# Recognition of SecA by a nanobody

The target was the preprotein translocase subunit SecA from Legionellaceae, possibly a single domain of it: MNDELDSKKMNEMDILRLFYDEMVAQGVTREQVFLSIEEEAAAKLSQKIKAPVSVEDAQKLADICIANEWLERTTADPNYKYLSLTENGLQIVLVNQYT

The starting binder was a nanobody (VHH): EVQLVESGGGLVQPGGSLRLSCAASGRISSFYRMAWYRQAPGKGRELVAGIISSGSTDYADSVKGRFTISRDNAKNTLYLQMNSLRPEDTAVYYCVATRRVRIGLSFDDPEFYDYWGQGTLVTVSS

Predicted complex (target, then binder):
Amino acid sequence: MNDELDSKKMNEMDILRLFYDEMVAQGVTREQVFLSIEEEAAAKLSQKIKAPVSVEDAQKLADICIANEWLERTTADPNYKYLSLTENGLQIVLVNQYT
Amino acid sequence: EVQLVESGGGLVQPGGSLRLSCAASGRISSFYRMAWYRQAPGKGRELVAGIISSGSTDYADSVKGRFTISRDNAKNTLYLQMNSLRPEDTAVYYCVATRRVRIGLSFDDPEFYDYWGQGTLVTVSS
């Protein structure tokens, strides 16, 4: 990985935008969209921001989103599977999307 | 609880046709995606064809041009029309569905689907 790729900063908004972009692309509500932060999700983020994304980095940003109540876990296990966008998280995305 | 029940399987000659049906106990219009999987003896399950709530369809390369997925909301039934059947199409065919969209999983991943039918056997033999 070269230094130019390392200078790209992924933030918690990139995680939330995955949900919104999928809602729009599929014509579904936020309650229907779930995220599993594993290799395939990290690859999708990497393509969107045009920089390498590790699963661990994406998980750290998801932790910030969960702490802010923008995302929530839908399983009993404290894992990064089946994360759901909350109504507060949707409002954050809507406020911060391009106009 | 959602139940999916397949029918229409059977024995058919190469080049023949079959139409599979999948009846659902819940309204099929509530699903984001329905699809057909198949599993040949000794092999893993593979996606054959799918349809999403917008009506958009997708097919495995091996069946493009020969199979057509469709649904009829009034009859609450998903269909798979199989034409020009080949011995390689011999498998148990499963109707599958989900109400959820899962980022980070492809349609090819069986974990994408919450509901699975019991399967119907299609045998293509000369």
């Amino acid at each position: 990985m070269n230094d130019e790729l390392d200078s790209k900063k992924m933030n918690e908004m990139d995680i939330l935008r995955l949900f919104y972009d999928e809602m729009v692309a599929q014509g579904v509500t936020r309650e229907q969209v779930f995220l599993s932060i594993e290799e395939e999700a990290a690859a999708k983020l990497s393509q969107k921001i045009k920089a390498p994304v590790s699963v661990e980095d994406a998980q750290k940003l998801a932790d910030i989103c969960i702490a802010n109540e923008w995302l929530e876990r839908t399983t009993a296990d404290p894992n990064y599977k089946y994360l759901s966008l909350t109504e507060n998280g949707l409002q954050i995305v809507l406020v911060n999307q391009y106009t | 609880e959602v139940q999916l029940v397949e029918s229409g399987g059977g024995l058919v000659q190469p080049g023949g046709s079959l139409r599979l049906s999948c009846a659902a106990s819940g309204r099929i219009s509530s699903f984001y995606r329905m699809a057909w999987y198949r599993q040949a003896p000794g092999k893993g399950r593979e996606l054959v064809a799918g349809i999403i709530s917008s009506g958009s369809t997708d097919y495995a390369d091996s069946v493009k041009g020969r199979f057509t997925i469709s649904r009829d909301n009034a009859k609450n039934t998903l269909y798979l029309q199989m034409n020009s059947l080949r011995p390689e199409d011999t498998a148990v065919y499963y109707c599958v569905a989900t109400r959820r969209v899962r980022i980070g999983l492809s349609f090819d991943d069986p974990e994408f689907y919450d509901y699975w039918g019991q399967g119907t056997l299609v045998t293509v033999s000369s």

The site combined a target strand, Val33 to Ser36, with neighbouring helices and loops. In the binder's CDR3 loop, Val101 made backbone hydrogen bonds to target Gln32 and Phe34, and Ile103 made them to target Phe34 and Ser36. The Ile103 side chain lay in a largely hydrophobic patch that included target Leu18, Phe19, Val33 and Leu35. On the flanks, binder Arg100 rested against target Phe34, while binder Arg102 and Tyr32 hydrogen-bonded to target Tyr82 and Gln26, respectively. Numbering is sequential along each chain and follows no antibody scheme.

All structures and effects on binding were computed, and none was measured. Each mutant was built from, and compared with, the incumbent, the best design up to that point.

1. Y32F with S106R was predicted to be harmful. Binder Tyr32 had lain against target Gln26 and Val28, and phenylalanine lacked its hydrogen-bonding hydroxyl. Binder Ser106 had only grazed target Glu40. The mutant could not be placed reliably on the target, so the effects of the missing hydroxyl and the bulky arginine remained unresolved.

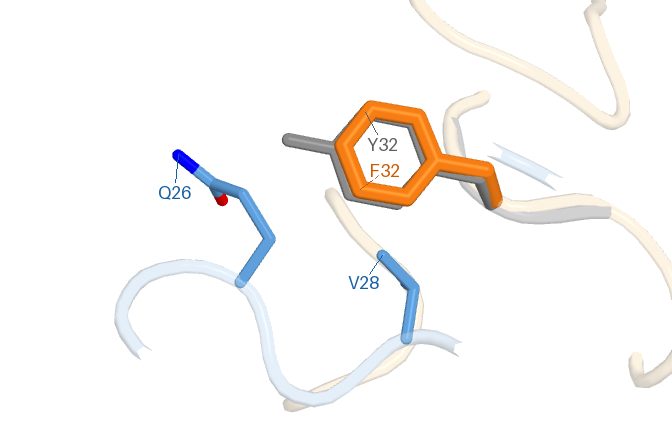
Y32F overlaid on the earlier pose beside target Gln26 and Val28, with the old side chain gray, the new one orange and target residues blue. The close-ups each come from a single predicted structure, whose polar contacts are dashed; the text follows the consensus of the predictions, so the two can differ.

2. R102S with G104Y was also predicted to be harmful. Serine was probably too short to preserve the hydrogen bond and packing between binder Arg102 and target Tyr82. Binder Gly104 had sat close to target Ser36, Glu40 and Ala41, where a tyrosine ring may have lacked room. No dependable binding mode emerged, and the starting design stayed.

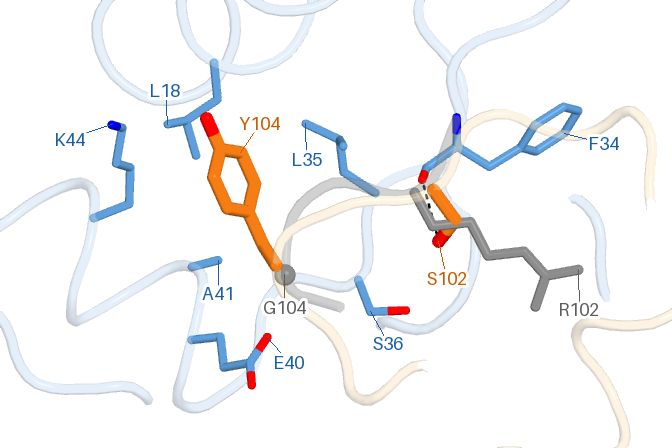
G104Y and R102S, with target residues including Phe34, Ser36, Glu40 and Ala41.

3. F31L was predicted to be helpful and gave a new incumbent. Neither side chain at this CDR1 position touched the target steadily, so the effect was presumably indirect. Binder Arg102 left target Tyr82 to form salt bridges with target Glu38 and Glu40, and binder Ile103 gained packing against target Phe34. Binder Tyr32 lost its hydrogen bond to target Gln26.

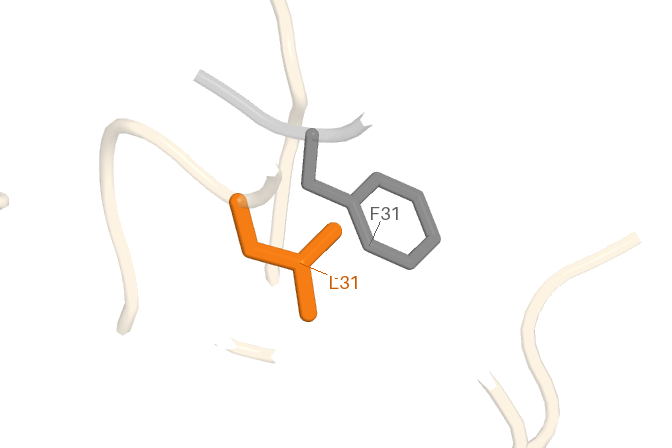
F31L, with no target residue near enough to be drawn.

4. The combination of T57K, I103L and S106T was predicted to be very harmful, leaving the binder's placement uncertain. Binder Ile103 had occupied the target patch around Leu18, Phe19 and Leu35. Leucine, though similarly hydrophobic, branches differently and may have fitted poorly. It could not be blamed alone, since binder Ser106 had made a backbone hydrogen bond to target Glu40. Binder Thr57 had no stable contact.

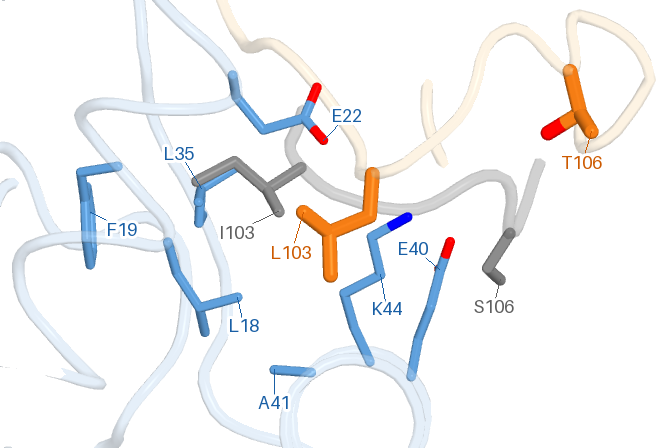
I103L and S106T, with target residues including Leu18, Phe19, Leu35 and Glu40.

5. Y32W with D109I was predicted to be strongly harmful. Binder Asp109 had touched and hydrogen-bonded to target Tyr82, a polar role that an isoleucine side chain could not fill. Tryptophan put a larger ring where binder Tyr32 had met target Gln26. Either change might explain why no convincing complex was obtained.

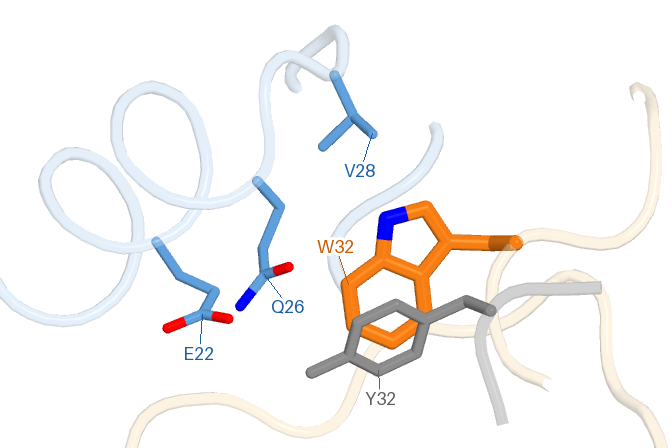
Y32W beside target Glu22, Gln26 and Val28.

6. For S53Y with F112V, the prediction was very harmful, with no settled pose. Binder Phe112 had nestled against the rings of target Phe34 and Tyr82, and valine offered less reach and no aromatic face. In CDR2, tyrosine added considerable bulk where Ser53 had just brushed target Gln26.

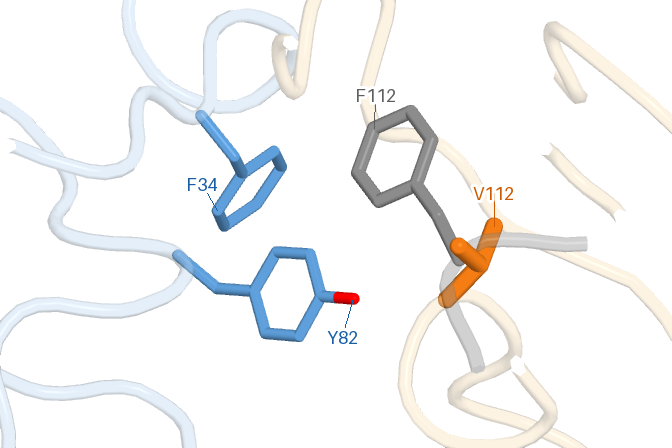
F112V beside target Phe34 and Tyr82.

7. S106D with F112N was predicted to be very harmful as well. Aspartate brought a negative charge to a position whose backbone hydrogen bond had been to target Glu40, and asparagine removed the ring lying against target Phe34 and Tyr82. Repulsion and lost packing were both plausible in this incumbent, but the mutant's geometry was too uncertain to confirm either.

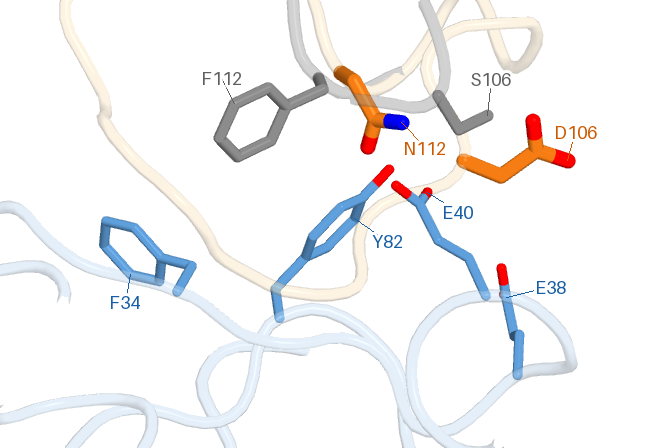
F112N and S106D overlaid on the earlier pose, with target Phe34, Glu38, Glu40 and Tyr82.

8. Together, Y32H, R100L and D109L were predicted to be severely harmful. The three original side chains had contacted target Gln26, Phe34 and Tyr82, respectively, so several supports changed at once. The leucines could reproduce neither the length of Arg100 nor the hydrogen bonding of Asp109, which may explain the lack of a reliable pose.

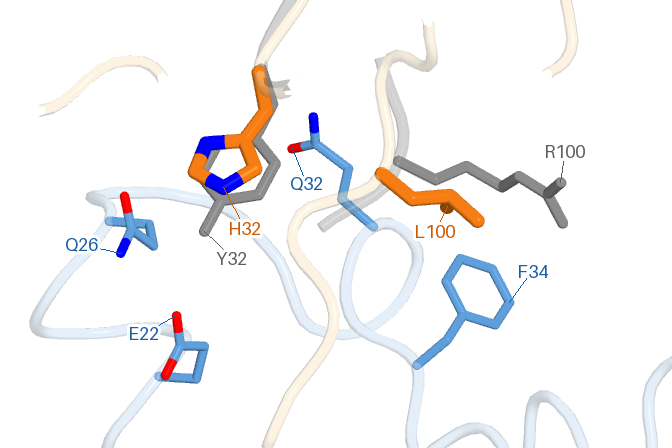
R100L and Y32H overlaid on the earlier pose, with target Glu22, Gln26, Gln32 and Phe34.

9. The mutant carrying Y32N, R102N and D109R was predicted to be very harmful. It removed the binder ring next to target Gln26, neutralised the residue paired with target Glu38 and Glu40, and reversed the charge beside target Tyr82. Without a trustworthy model of the complex, the damage could not be apportioned.

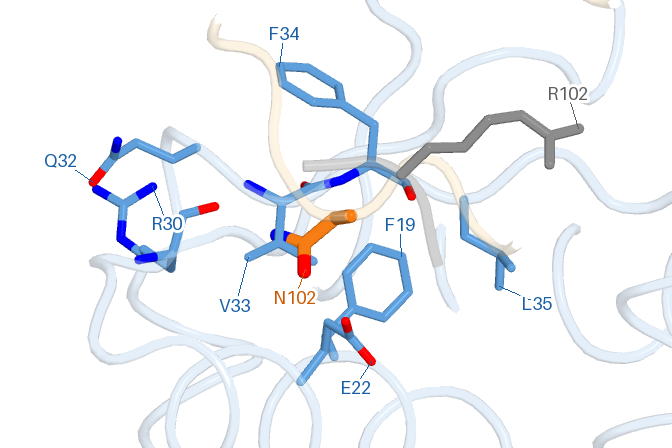
R102N overlaid on the earlier pose, with target residues including Gln32, Val33, Phe34 and Leu35.

10. S56T, R102I and F112N were jointly predicted to be helpful, and all were kept. Binder position 102 exchanged its salt bridges for isoleucine packing against target Tyr82, while binder Asn112 replaced aromatic packing with a hydrogen bond to the same tyrosine. This plausibly suited both its ring and its polar character. Binder position 56 remained without steady contact. Elsewhere, binder Ser53 hydrogen-bonded to target Gln26, and binder Asp109 formed a salt bridge with target Lys81. Binder Val101 and Ile103 lost packing on target Val28 and Phe34, respectively, and binder Leu105 lost a backbone hydrogen bond to target Glu40.

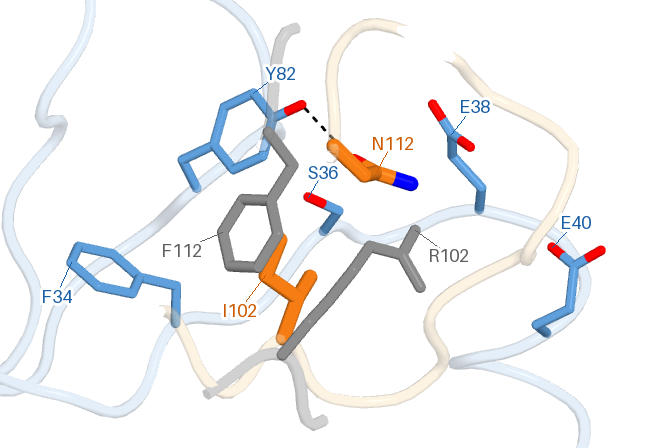
R102I and F112N, with target Phe34, Ser36, Glu38, Glu40 and Tyr82.

11. L105F with S106D was predicted to be very helpful and became the incumbent. The contacts did not explain so large a gain. Binder Phe105 merely skimmed target Glu40, Asp106 had no steady partner, and binder Ser53 lost its hydrogen bond to target Gln26. Both mutations of mutant 7 were now present, suggesting that their effect depended on the surrounding sequence.

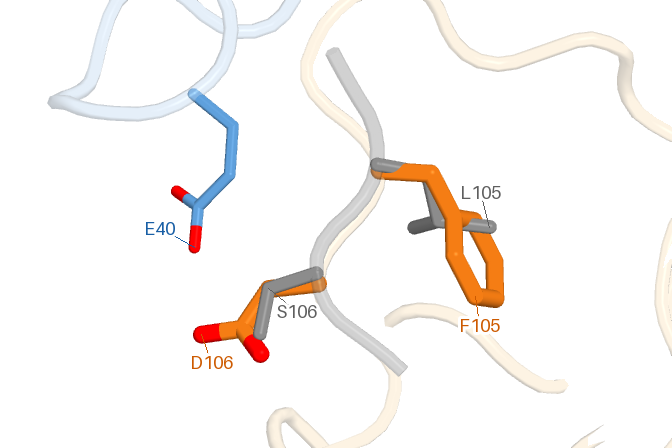
S106D and L105F beside target Glu40.

12. I52L with P110E was predicted to be harmful and was discarded. Neither position, in CDR2 and CDR3 respectively, held a steady contact before or after. Replacing proline may have loosened CDR3, but the interface offered no direct explanation.

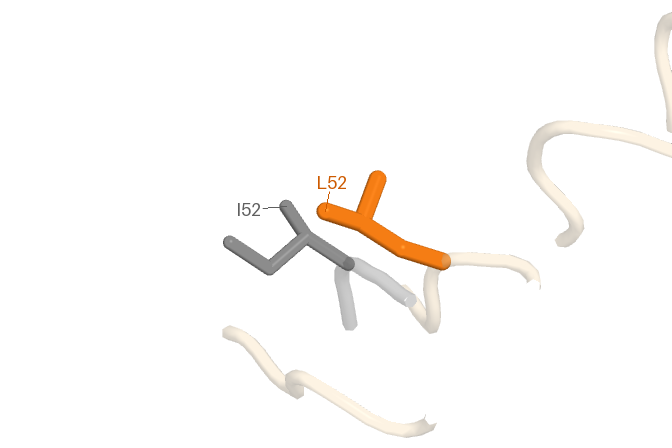
I52L, with no target residue near enough to be drawn.

13. R33A with I52L was predicted to be helpful, and both mutations were carried forward. Neither the old nor the new side chains engaged the target steadily, so contacts again left the result unexplained. I52L had now appeared in opposite outcomes, which pointed to the importance of its companions, although it was never tested alone.

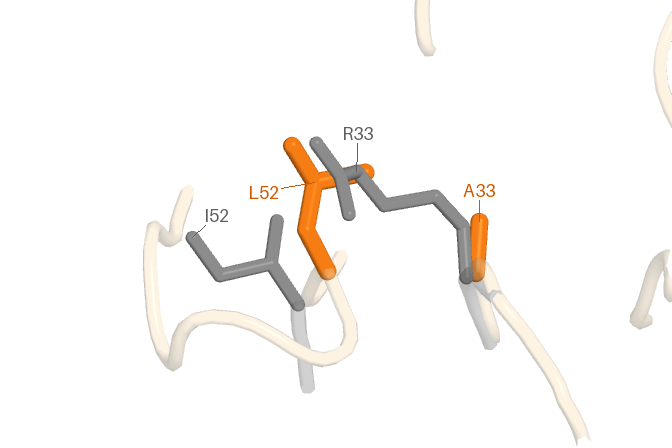
R33A and I52L, with no target residue near enough to be drawn.

14. G104R alone was predicted to be very harmful, and the binder no longer had a well-defined position. Binder Gly104 had lightly touched target Ser36, Glu40 and Ala41. Although the nearby glutamate might have attracted arginine, this spot probably needed the small size or backbone freedom of glycine. That reading also fitted mutant 2, which contained G104Y.

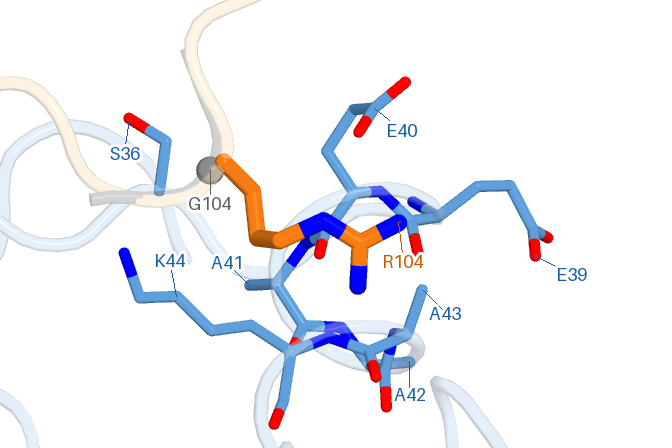
G104R overlaid on the earlier pose, with target residues including Ser36, Glu40, Ala41 and Lys44.

15. R100H with D109L was predicted to be strongly harmful and gave no reliable complex. Binder Arg100 had stretched across target Phe34 and Tyr82, which the shorter histidine may have failed to do. Leucine could not maintain the salt bridge from binder Asp109 to target Lys81.

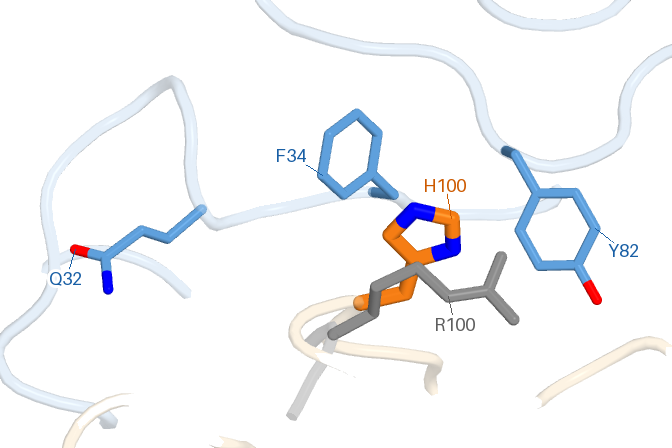
R100H beside target Gln32, Phe34 and Tyr82.

16. A very harmful effect was predicted for V101I with F105N. Binder Val101 had fitted against target Glu22, Gln26 and Val33 while pairing its backbone with target Gln32 and Phe34, so even one extra carbon might have disturbed the pairing. Binder Phe105 had scant contact with target Glu40, but it had arrived with a large gain and its removal could also have mattered. The mutant's placement was uncertain.

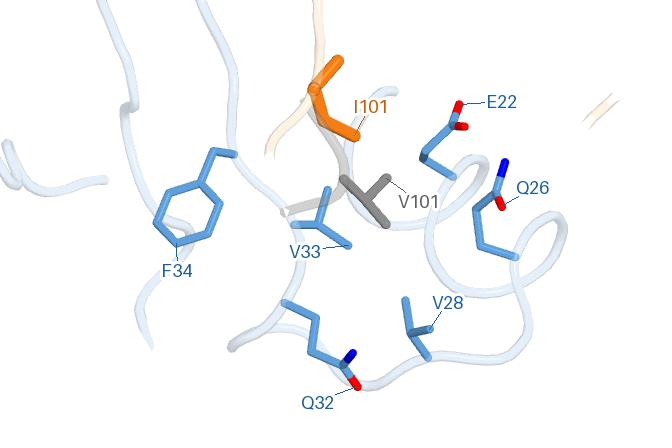
V101I overlaid on the earlier pose, with target residues including Glu22, Gln26, Val33 and Phe34.

17. R100M with I102A was predicted to be very harmful. Both original side chains had leaned on target Tyr82, and Arg100 on target Phe34 as well. Methionine lacked the flat, charged end of arginine, and alanine most of the bulk of isoleucine. Poorer coverage of these rings was a reasonable inference, although no credible pose was available to check it.

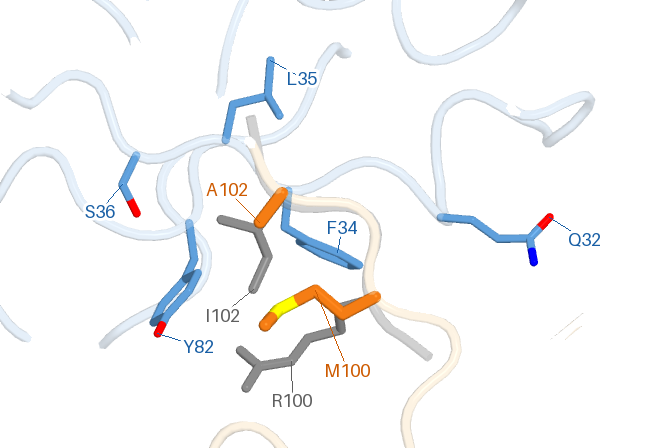
R100M and I102A, with target residues including Phe34, Ser36 and Tyr82.

The best design was mutant 13, which carried F31L, R33A, I52L, S56T, R102I, L105F, S106D and F112N. Its interface was modelled with confidence, and its predicted binding was far better than that of the start.

Its sequence was: EVQLVESGGGLVQPGGSLRLSCAASGRISSLYAMAWYRQAPGKGRELVAGILSSGTTDYADSVKGRFTISRDNAKNTLYLQMNSLRPEDTAVYYCVATRRVIIGFDFDDPENYDYWGQGTLVTVSS

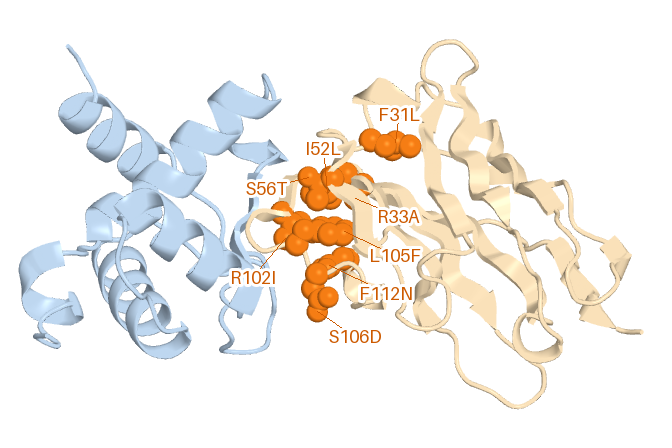
The final complex, with the target pale blue, the binder pale orange and side chains that differ from the start as orange spheres.

The predictions favoured a CDR3 that paired its backbone with target Gln32, Phe34 and Ser36, using compact, branched hydrophobic residues, Val101 and Ile103, followed by Gly104. They also favoured surrounding target Tyr82 with a long Arg100 that reached target Phe34 too, a hydrophobic Ile102 and a hydrogen-bonding Asn112. Acidic binder residues Asp109 and Glu111 paired with target Lys81, and Glu111 also contacted Tyr82. On the other flank, binder Tyr32 packed against target Gln26, to which binder Ser53 was again hydrogen-bonded in the final model.

The clearest thing to avoid was a large side chain at binder position 104. Every mutant that altered binder Tyr32, Arg100, Val101, Ile103 or Asp109 also fared worse in prediction, though always with other mutations present. Salt bridges to target Glu38 and Glu40 appeared dispensable, and binder Asp106 was tolerated even near the like charge of Glu38. The predictions further favoured binder Leu31 and the combinations containing Phe105 and Ala33, suggesting that residues with little or no contact helped determine how the loops met this target.